# Side-chain replacements in a nanobody against a DUF982 protein

The target was a DUF982 domain-containing protein from Phyllobacteriaceae.

Target sequence: MTHTEPCQVIAFPLILRVGKIRDVATKMLAKSTDRHAESYRDQVTAALLCHLSRIGIPQGEQDKQLTTFWSAVQTEIIRQSYRQQA

Starting nanobody, numbered sequentially along the chain: QVQLVETGGGLVQPGGSLRLSCTASGFTLSSYDTNWVRQAPGKGLEWLSGISSRGGIKYYADSVKGRFTISRDNAKNTLYLQMNSLQPDDTAVYFCAKASPWLLVLLGKSEDDIWGQGTQVTVSS

A model of the two together, with the target as the first chain:
């Protein structure tokens, strides 16, 4: 795939970025306060929305991808929390 | 005095649907992360879904994804859970909770957590 390829916008679903999901979950759990975790969630969300908008994803699909992404992050937070308690 | 009150539970046949409501008094629901959690007989709490304070980000557990839909009506200060395709293992007491979803899991508590008293959902033929 070269830079000379036209012009197909390929919307890569956020859920397929497994390493990103794990990384974000780890950072959420590492925040010392709820307010820091909320701020981090807002930062990640803003960056994702900026990216999806830049590549032309319609808002309805942006919302769906955000829901899928954050649902996956919450699942991973749960998994990591069990390991930290053990 | 702050309060969350759940309504809409009941008996439904397998494959049926229910909509649960959770009305907040004494605080603005949309200013906080809010969640649905259930407890089946003899089991611990299971987080189901949440909606964030800002931006309205919706979260779903894998066990309910595609069947349950969370929503919020800010004018009515009410949180909803639309439950479709209900099965007997969905039988539980359903709670709404004002809490950050990353703290609801087995970590136990936040001093700022507010829980309703719950509404019973029974799925049986």
């Amino acid at each position: 795939m070269t830079h000379t390829e036209p012009c197909q916008v390929i919307a890569f679903p956020l859920i397929l970025r497994v390493g990103k999901i794990r990384d974000v979950a780890t950072k959420m759990l590492a925040k010392s306060t709820d307010r820091h975790a909320e701020s981090y969630r807002d930062q990640v969300t803003a960056a994702l929305l900026c990216h999806l908008s830049r590549i032309g994803i319609p808002q309805g699909e942006q919302d769906k991808q955000l829901t899928t992404f954050w649902s996956a992050v919450q699942t991973e937070i749960i998994r990591q929390s069990y390991r930290q308690q053990a | 005095q702050v309060q969350l009150v759940e309504t809409g539970g009941g008996l439904v046949q397998p494959g049926g649907s229910l909509r649960l409501s959770c009305t907040a008094s004494g605080f603005t629901l949309s200013s906080y992360d809010t969640n649905w959690v259930r407890q089946a007989p003899g089991k611990g709490l299971e987080w189901l879904s949440g909606i964030s304070s800002r931006g309205g980000i919706k979260y779903y557990a894998d066990s309910v994804k595609g069947r349950f839909t969370i929503s919020r009506d800010n004018a009515k200060n009410t949180l909803y859970l639309q439950m479709n395709s209900l099965q007997p293992d969905d039988t539980a007491v359903y709670f709404c909770a004002k809490a950050s979803p990353w703290l609801l899991v087995l970590l136990g508590k936040s001093e700022d957590d507010i829980w309703g008293q719950g509404t019973q959902v029974t799925v049986s033929s």

All structures and outcomes here were predicted by a model, so experiments might show different effects on binding.

## The binding loops and the target's helices

The first design made the replacement Pro101→Phe in the nanobody's CDR3, where the proline's backbone had formed a hydrogen bond with target Gln74. The modelled interface deteriorated, and the nanobody could no longer be placed reliably on the target. A bulky aromatic ring may have been hard to fit where the loop ran so close to the helix. The starting sequence remained the working design.

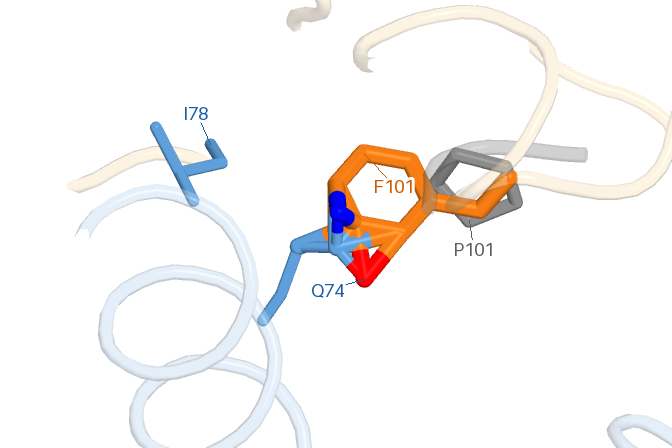
Pro101→Phe beside target Gln74 and Ile78, with the old side chain in gray, the new one in orange and target residues in blue. The close-ups each come from a single predicted structure, whose polar contacts are dashed; only those that persist from model to model count as bonds in the text.

Next came Arg54→Lys/Tyr59→Arg/Pro101→Lys/Val105→Met. In CDR2, Arg54 had grazed target Asp42, while Tyr59 had hydrogen-bonded to target Arg41 and rested against Trp70. In CDR3, Pro101 had bonded to target Gln74 and Val105 had leaned on Ile78. The combination was predicted to weaken binding greatly and was dropped. No dependable binding arrangement emerged. New positive charges beside partly nonpolar surface could have been costly, but no single replacement could be blamed.

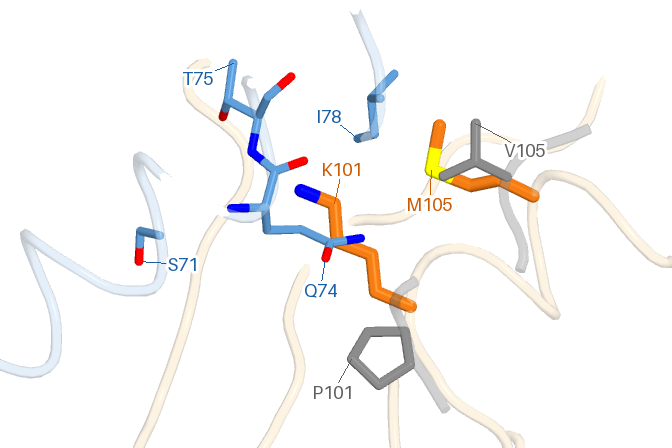
Pro101→Lys and Val105→Met, overlaid on the earlier design's pose, with target Ser71, Gln74, Thr75 and Ile78.

Asp33→Ser/Ser53→Ile/Lys58→Arg/Ser100→Asn involved all three loops. Asp33 in CDR1 had formed a salt bridge with target Arg41, close to the like-charged Glu38. The others had made only glancing contacts: Ser53 with target Arg41, Lys58 with Thr67 and Ser71, and Ser100 with Asp34 and Glu38. The modelled interface deteriorated sharply, leaving the nanobody's position uncertain. Loss of the salt bridge was one plausible cause.

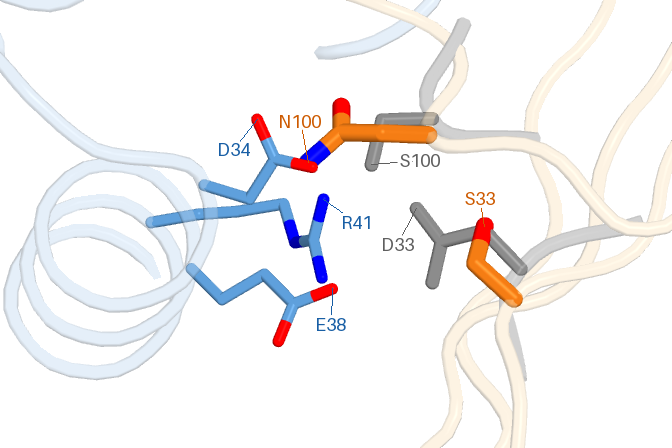
Ser100→Asn and Asp33→Ser near target Asp34, Glu38 and Arg41.

Asp33→Gly changed only the salt-bridge partner of target Arg41. It was predicted to weaken binding, so the aspartate stayed. Glycine made no lasting contact, and binder Tyr59 also lost its hydrogen bond to Arg41, while framework Trp47 took over from Val105 against target Ile78. The aspartate's attraction to Arg41 apparently outweighed any repulsion from target Glu38.

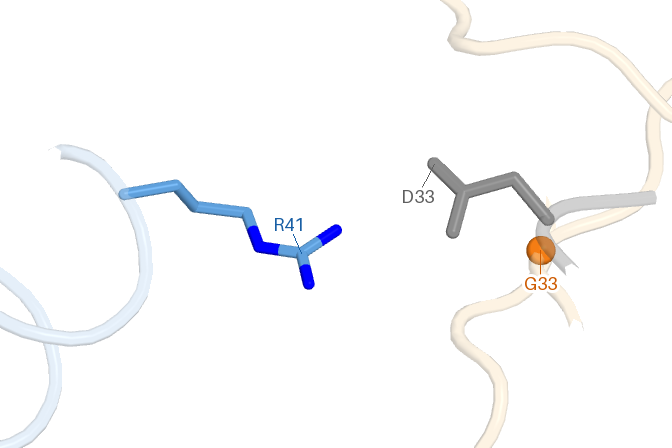
Asp33→Gly opposite target Arg41.

## CDR2 and the later stretch of CDR3

Gly55→Arg put a long side chain at a CDR2 position that had made no persistent contact with the target. The modelled interface improved greatly, and this became the working design. Arg55 lay against target Thr45, with no salt bridge seen. Arginine has a hydrocarbon stem and a flat end group, both able to cover a surface, so the gain probably came from reaching a part of the helix that glycine could not.

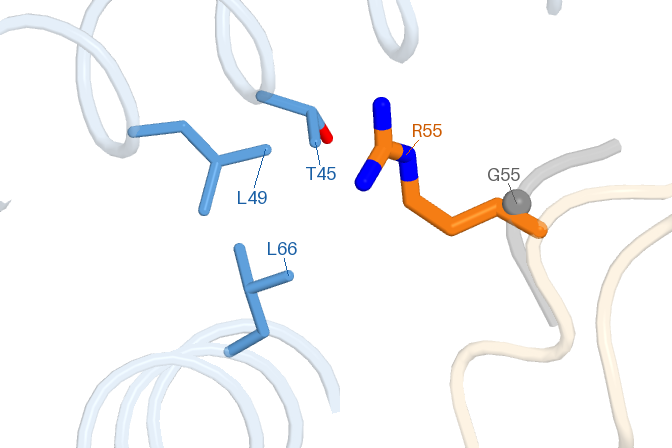
Gly55→Arg with target Thr45, Leu49 and Leu66.

Leu106→Val shortened a CDR3 residue that, in the new working design, only brushed target Ser81 and Gln85. Predicted binding was essentially unchanged, and leucine was retained. The valine made similarly faint contacts with target Leu29 and Ser81, suggesting that neither side chain was buried enough for the size difference to matter.

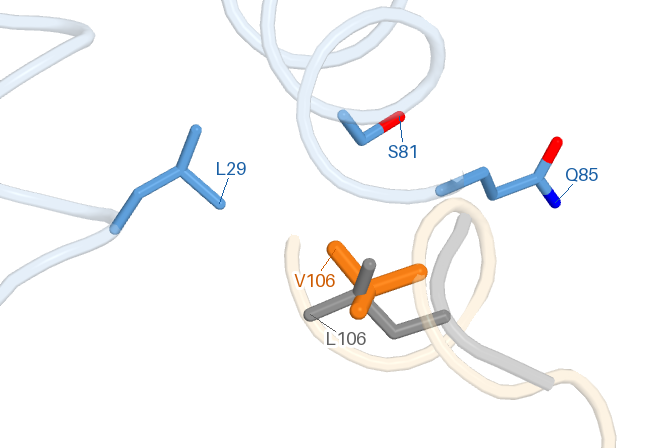
Leu106→Val near target Leu29, Ser81 and Gln85.

Ser52→Thr added a methyl group to a CDR2 residue just within reach of target Arg41. The modelled interface held about level, and the replacement was not adopted. Thr52 sat more fully against Arg41, and binder Arg55 reached target Leu49. Binder Tyr59 settled against target Ser71 and Gln74 but gave up its hydrogen bond to Arg41. The added packing and the lost bond may have roughly cancelled.

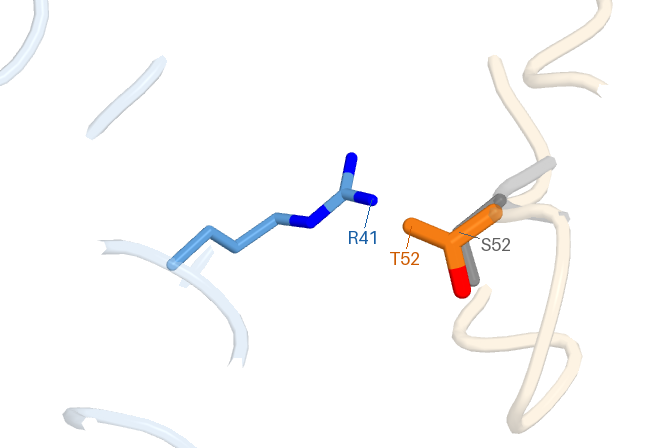
Ser52→Thr beside target Arg41.

Asp112→Glu lengthened an acidic CDR3 side chain that had no regular partner on the target. This made little difference to predicted binding, and the working design stood. Glu112 also stayed clear of the target, although binder Leu106 gained contact with target Leu29. Keeping the same charge away from the interface presumably disturbed little.

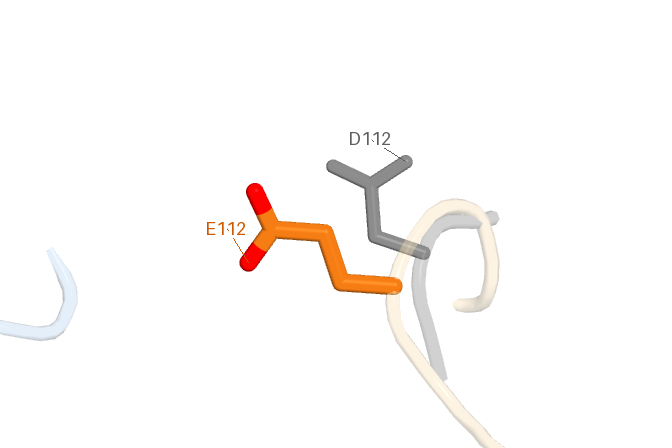
Asp112→Glu, with no target residue near enough to be drawn.

Pro101→Gly/Leu104→Ile/Leu106→Arg/Lys109→Phe altered CDR3 more broadly. Pro101 had supplied the backbone bond to target Gln74, Leu106 had skimmed Ser81 and Gln85, and the other two had no stable contacts. The modelled interface deteriorated, and the set was discarded. Arg106 formed a salt bridge with target Asp34, but Gly101 lost the Gln74 bond and only grazed Asp34 and Glu38. Ile104 lightly met target Gln74, Phe109 stayed free, and binder Trp102 came away from target Arg41. The loop may have rearranged at a cost that the new salt bridge could not repay.

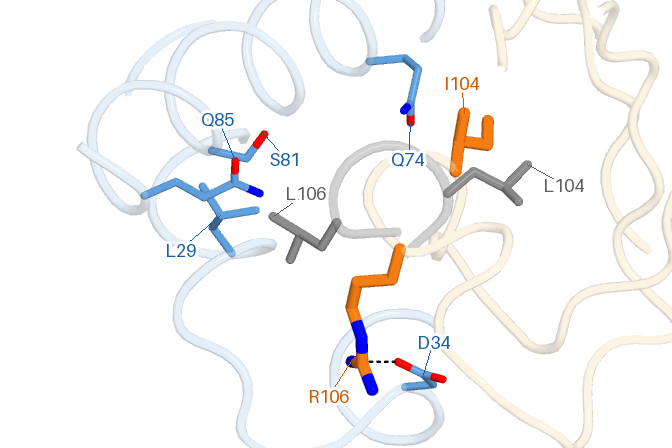
Leu106→Arg and Leu104→Ile among target Leu29, Asp34, Gln74, Ser81 and Gln85.

Arg54→Lys was then tried alone, at a CDR2 position with no consistent target contact in the working design. Binding was predicted to stay much the same, so the design was set aside. Lys54 lay against target Asp42 and formed a salt bridge with it, and binder Arg55 reached target Leu49. Surface salt bridges often yield little because both charges must shed some water, which may have applied here.

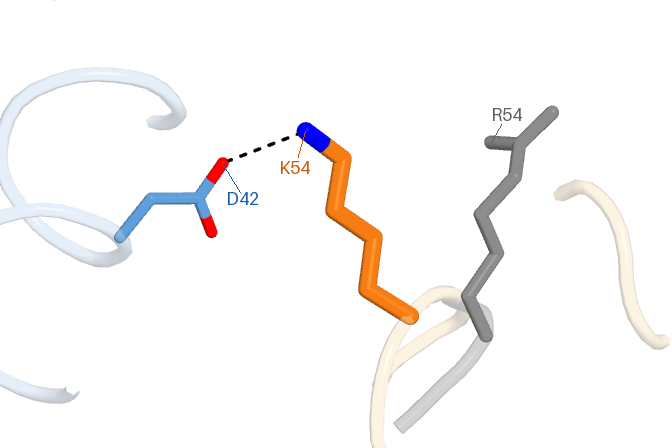
Arg54→Lys opposite target Asp42.

Leu29→Ile/Ser52→Thr/Arg54→Lys/Leu107→Phe joined two familiar CDR2 replacements with one each in CDR1 and CDR3. Of the old binder residues, only Ser52 had kept even a light contact, with target Arg41. The combination was predicted to strengthen binding and became the working design.

Phe107 rested on target Ser81 and Gln85, Thr52 pressed against Arg41, and Lys54 brushed Asp42, while binder Ile29 found no partner. Binder Arg55 and Tyr59 shifted as they had with Thr52 alone, including the loss of the tyrosine's hydrogen bond. Since each CDR2 replacement had been neutral by itself, the new aromatic contact was a plausible contributor, though Ile29 or a joint effect could not be excluded.

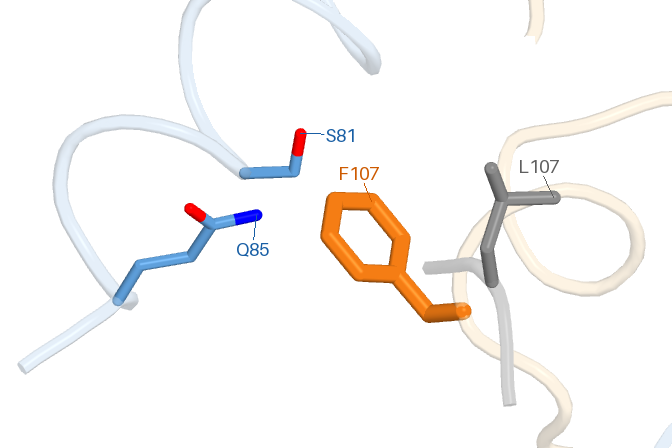
Leu107→Phe beside target Ser81 and Gln85.

## CDR3 around target Asp34 and Ser81

Asp113→Ile removed a negative charge in CDR3 that had sat near the similarly charged target Asp34. The modelled interface deteriorated, and Asp113 was kept. Ile113 made no sustained contact, binder Trp102 gained contact with target Asp34, and binder Tyr59 lost its hold on target Ser71. These shifts did not clearly explain the result. The aspartate may have helped to shape the loop.

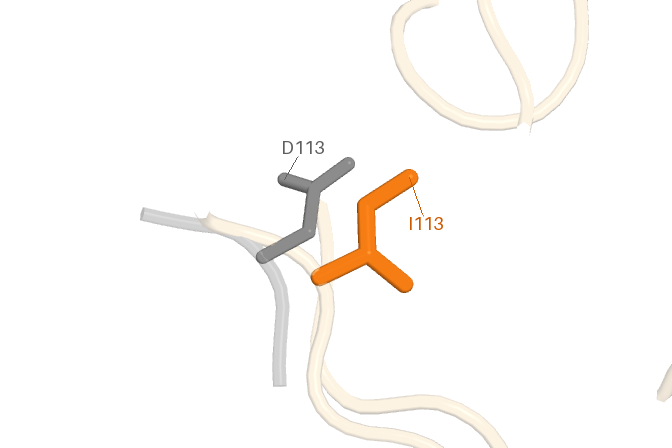
Asp113→Ile, with no target residue within drawing distance.

Ser100→Asp replaced a CDR3 serine that by now nestled against target Asp34 and hydrogen-bonded to it. Predicted binding weakened severely, and the serine stayed. The model gave no trustworthy placement for this variant. A hydroxyl can donate a hydrogen bond to a carboxylate, whereas a second carboxylate normally cannot and is repelled, so a close meeting of negative charges was the likely cause.

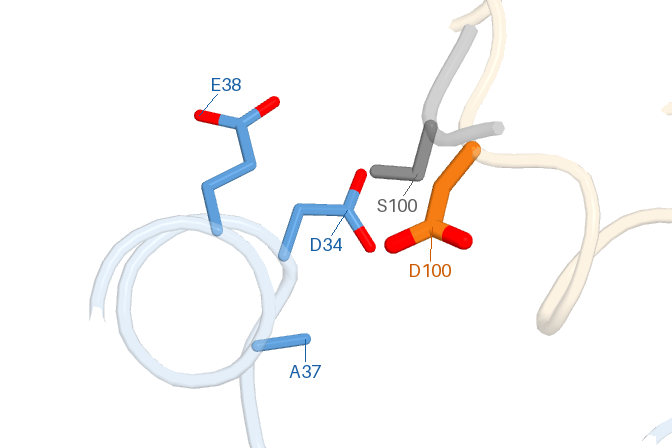
Ser100→Asp, superimposed on the earlier design's pose, with target Asp34, Ala37 and Glu38.

Phe107→His exchanged the ring lying on target Ser81 and Gln85 for a smaller, more polar one. The modelled interface deteriorated, so phenylalanine was retained. His107, like the original leucine, held no steady contact with the target. This single replacement supported a role for Phe107, whose broad nonpolar face probably covered the end of the target helix better.

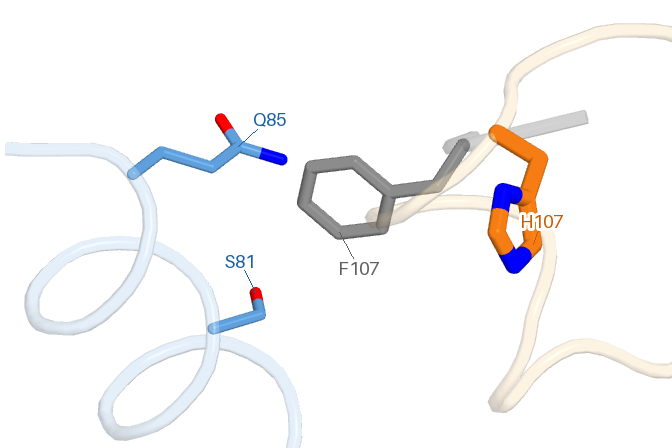
Phe107→His near target Ser81 and Gln85.

## CDR2 and CDR3 along the Trp70 helix of the target

Tyr59→Ala/Ser100→Asn/Pro101→Ser/Ser110→Phe changed four residues at the interface. Tyr59 had lain across target Trp70, Ser71 and Gln74, Ser100 and Ser110 had hydrogen-bonded to target Asp34, and Pro101 had made its backbone bond to Gln74. The modelled interface came out about even, and the working design was unchanged.

Ala59 retained only the contact with target Ser71, Ser101 merely grazed Asp34, and binder Trp102 left target Ile77. On the other hand, Asn100 preserved the bond to Asp34, Phe110 covered target Thr33 and Asp34, and binder Lys54 formed a salt bridge with target Asp42. Gains may have offset losses. Asparagine resembles aspartate in size but is a neutral hydrogen-bond donor, so its tolerance here pointed to charge as the trouble with Asp100.

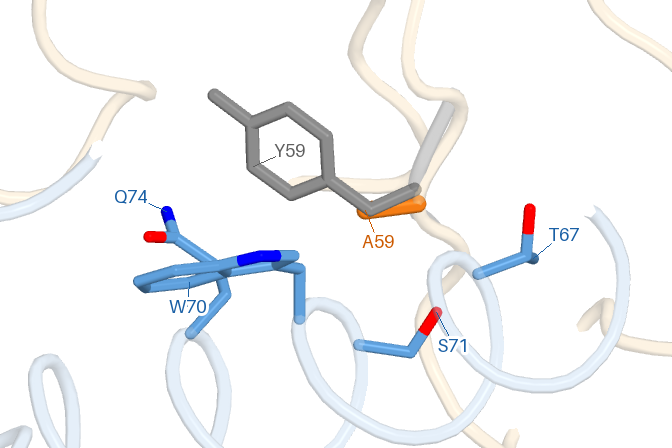
Tyr59→Ala with target Thr67, Trp70, Ser71 and Gln74.

In Ser53→Asn/Lys54→His/Pro101→Leu/Leu103→Tyr, the first two residues had lightly touched target Arg41 and Asp42, respectively. Pro101 had bonded to target Gln74, and Leu103 had no lasting contact in the working design. The set was predicted to weaken binding substantially and was not kept. Its binding geometry was too uncertain to interpret. A larger residue at position 101 was again a suspect, although it was not isolated here.

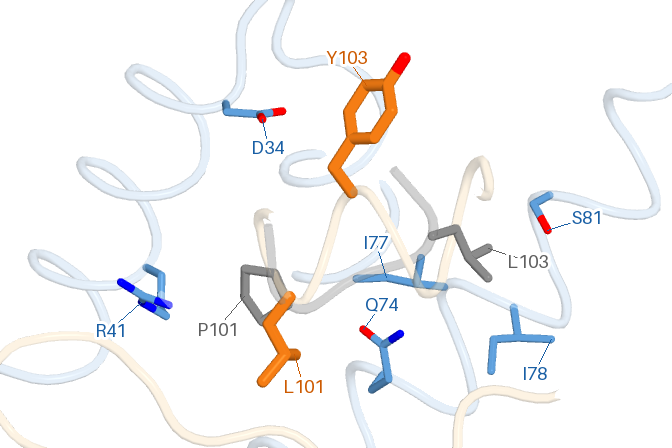
Leu103→Tyr and Pro101→Leu, placed on the earlier design's pose, with target Asp34, Arg41, Gln74, Ile77, Ile78 and Ser81.

Thr52→Ser/Tyr59→Arg/Leu104→Val/Phe107→Tyr followed. Thr52 had leaned on target Arg41, Tyr59 on Trp70, Ser71 and Gln74, and Phe107 on Ser81 and Gln85, while Leu104 had been unengaged. The modelled interface deteriorated markedly, with no reliable docking position, and the design was dropped. Arginine at position 59 might have been repelled by nearby target Arg41, but two other packing residues had changed as well.

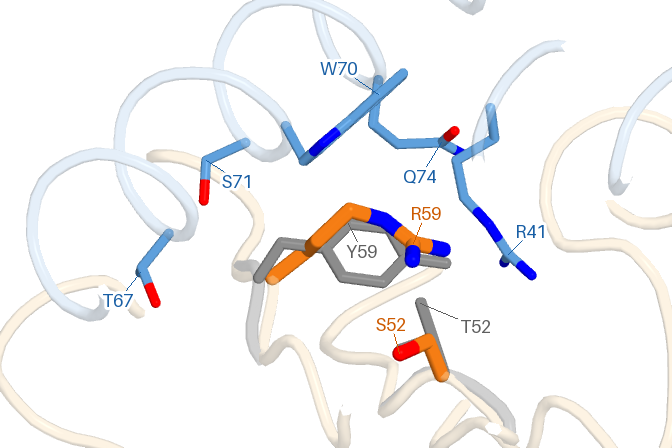
Tyr59→Arg and Thr52→Ser, overlaid on the earlier design's pose, with target Arg41, Thr67, Trp70, Ser71 and Gln74.

Arg55→Lys/Tyr59→Arg/Leu103→Phe/Leu104→Thr replaced the arginine resting on target Leu49, the tyrosine spanning target Trp70, Ser71 and Gln74, and two leucines without stable contacts. Predicted binding weakened greatly, so the working design stood. New contacts could not be assigned with confidence. Every design carrying Arg59 had fared this way, whereas the one with Ala59 had held level. That suggested a long, charged residue was harder to accept than loss of the ring, although Arg59 was never tested alone.

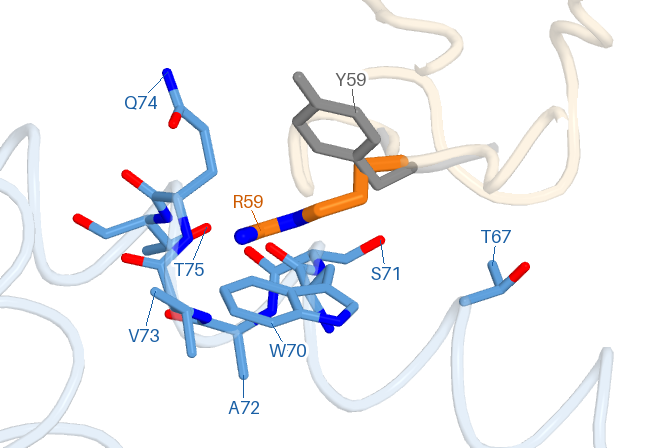
Tyr59→Arg, superimposed on the earlier design's pose, beside target residues including Thr67, Trp70, Ser71 and Gln74.

## The interface as a whole

The best design overall carried Leu29→Ile/Ser52→Thr/Arg54→Lys/Gly55→Arg/Leu107→Phe. Its modelled interface was greatly improved over the start, and was predicted with moderate confidence.

Final nanobody: QVQLVETGGGLVQPGGSLRLSCTASGFTISSYDTNWVRQAPGKGLEWLSGITSKRGIKYYADSVKGRFTISRDNAKNTLYLQMNSLQPDDTAVYFCAKASPWLLVLFGKSEDDIWGQGTQVTVSS

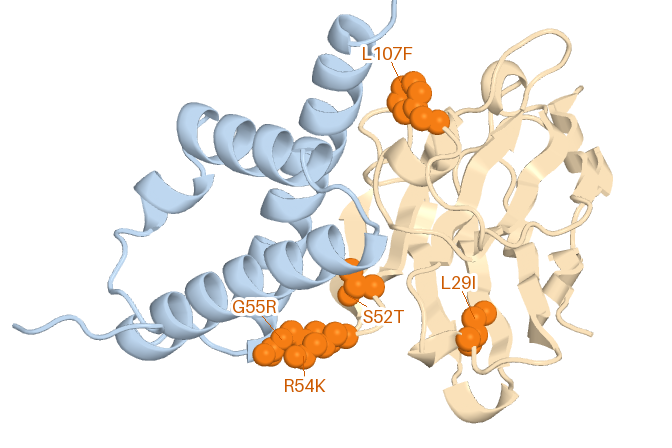
The whole final complex, with the target in pale blue, the nanobody in pale orange and side chains that differ from the start as orange spheres.

The predictions favored a binder that spread aromatic and aliphatic side chains over the target's helices. Binder Trp102 covered target Met28, Ala37, Glu38 and Ile77, while binder Trp47, Ile57, Tyr59 and Tyr60 lined the target from Leu66 to Ile78. Of these, only Tyr59 was varied. Backbone hydrogen bonds linked binder Lys58, Tyr60 and Pro101 to target Thr67, Ser71 and Gln74, respectively.

The clearest preference was for arginine at binder position 55, long enough to reach target Thr45 or Leu49. The predictions also favored a nonpolar ring at 107 against target Ser81 and Gln85, an acid at 33 for target Arg41, a neutral hydrogen-bond donor at 100 for target Asp34, and a compact residue at 101. They disfavored an acid at 100, bulk at 101, histidine at 107, isoleucine in place of Asp113 and, less certainly, arginine at 59. An added salt bridge was not enough by itself to strengthen predicted binding, and both improvements came with side chains that reached additional target surface.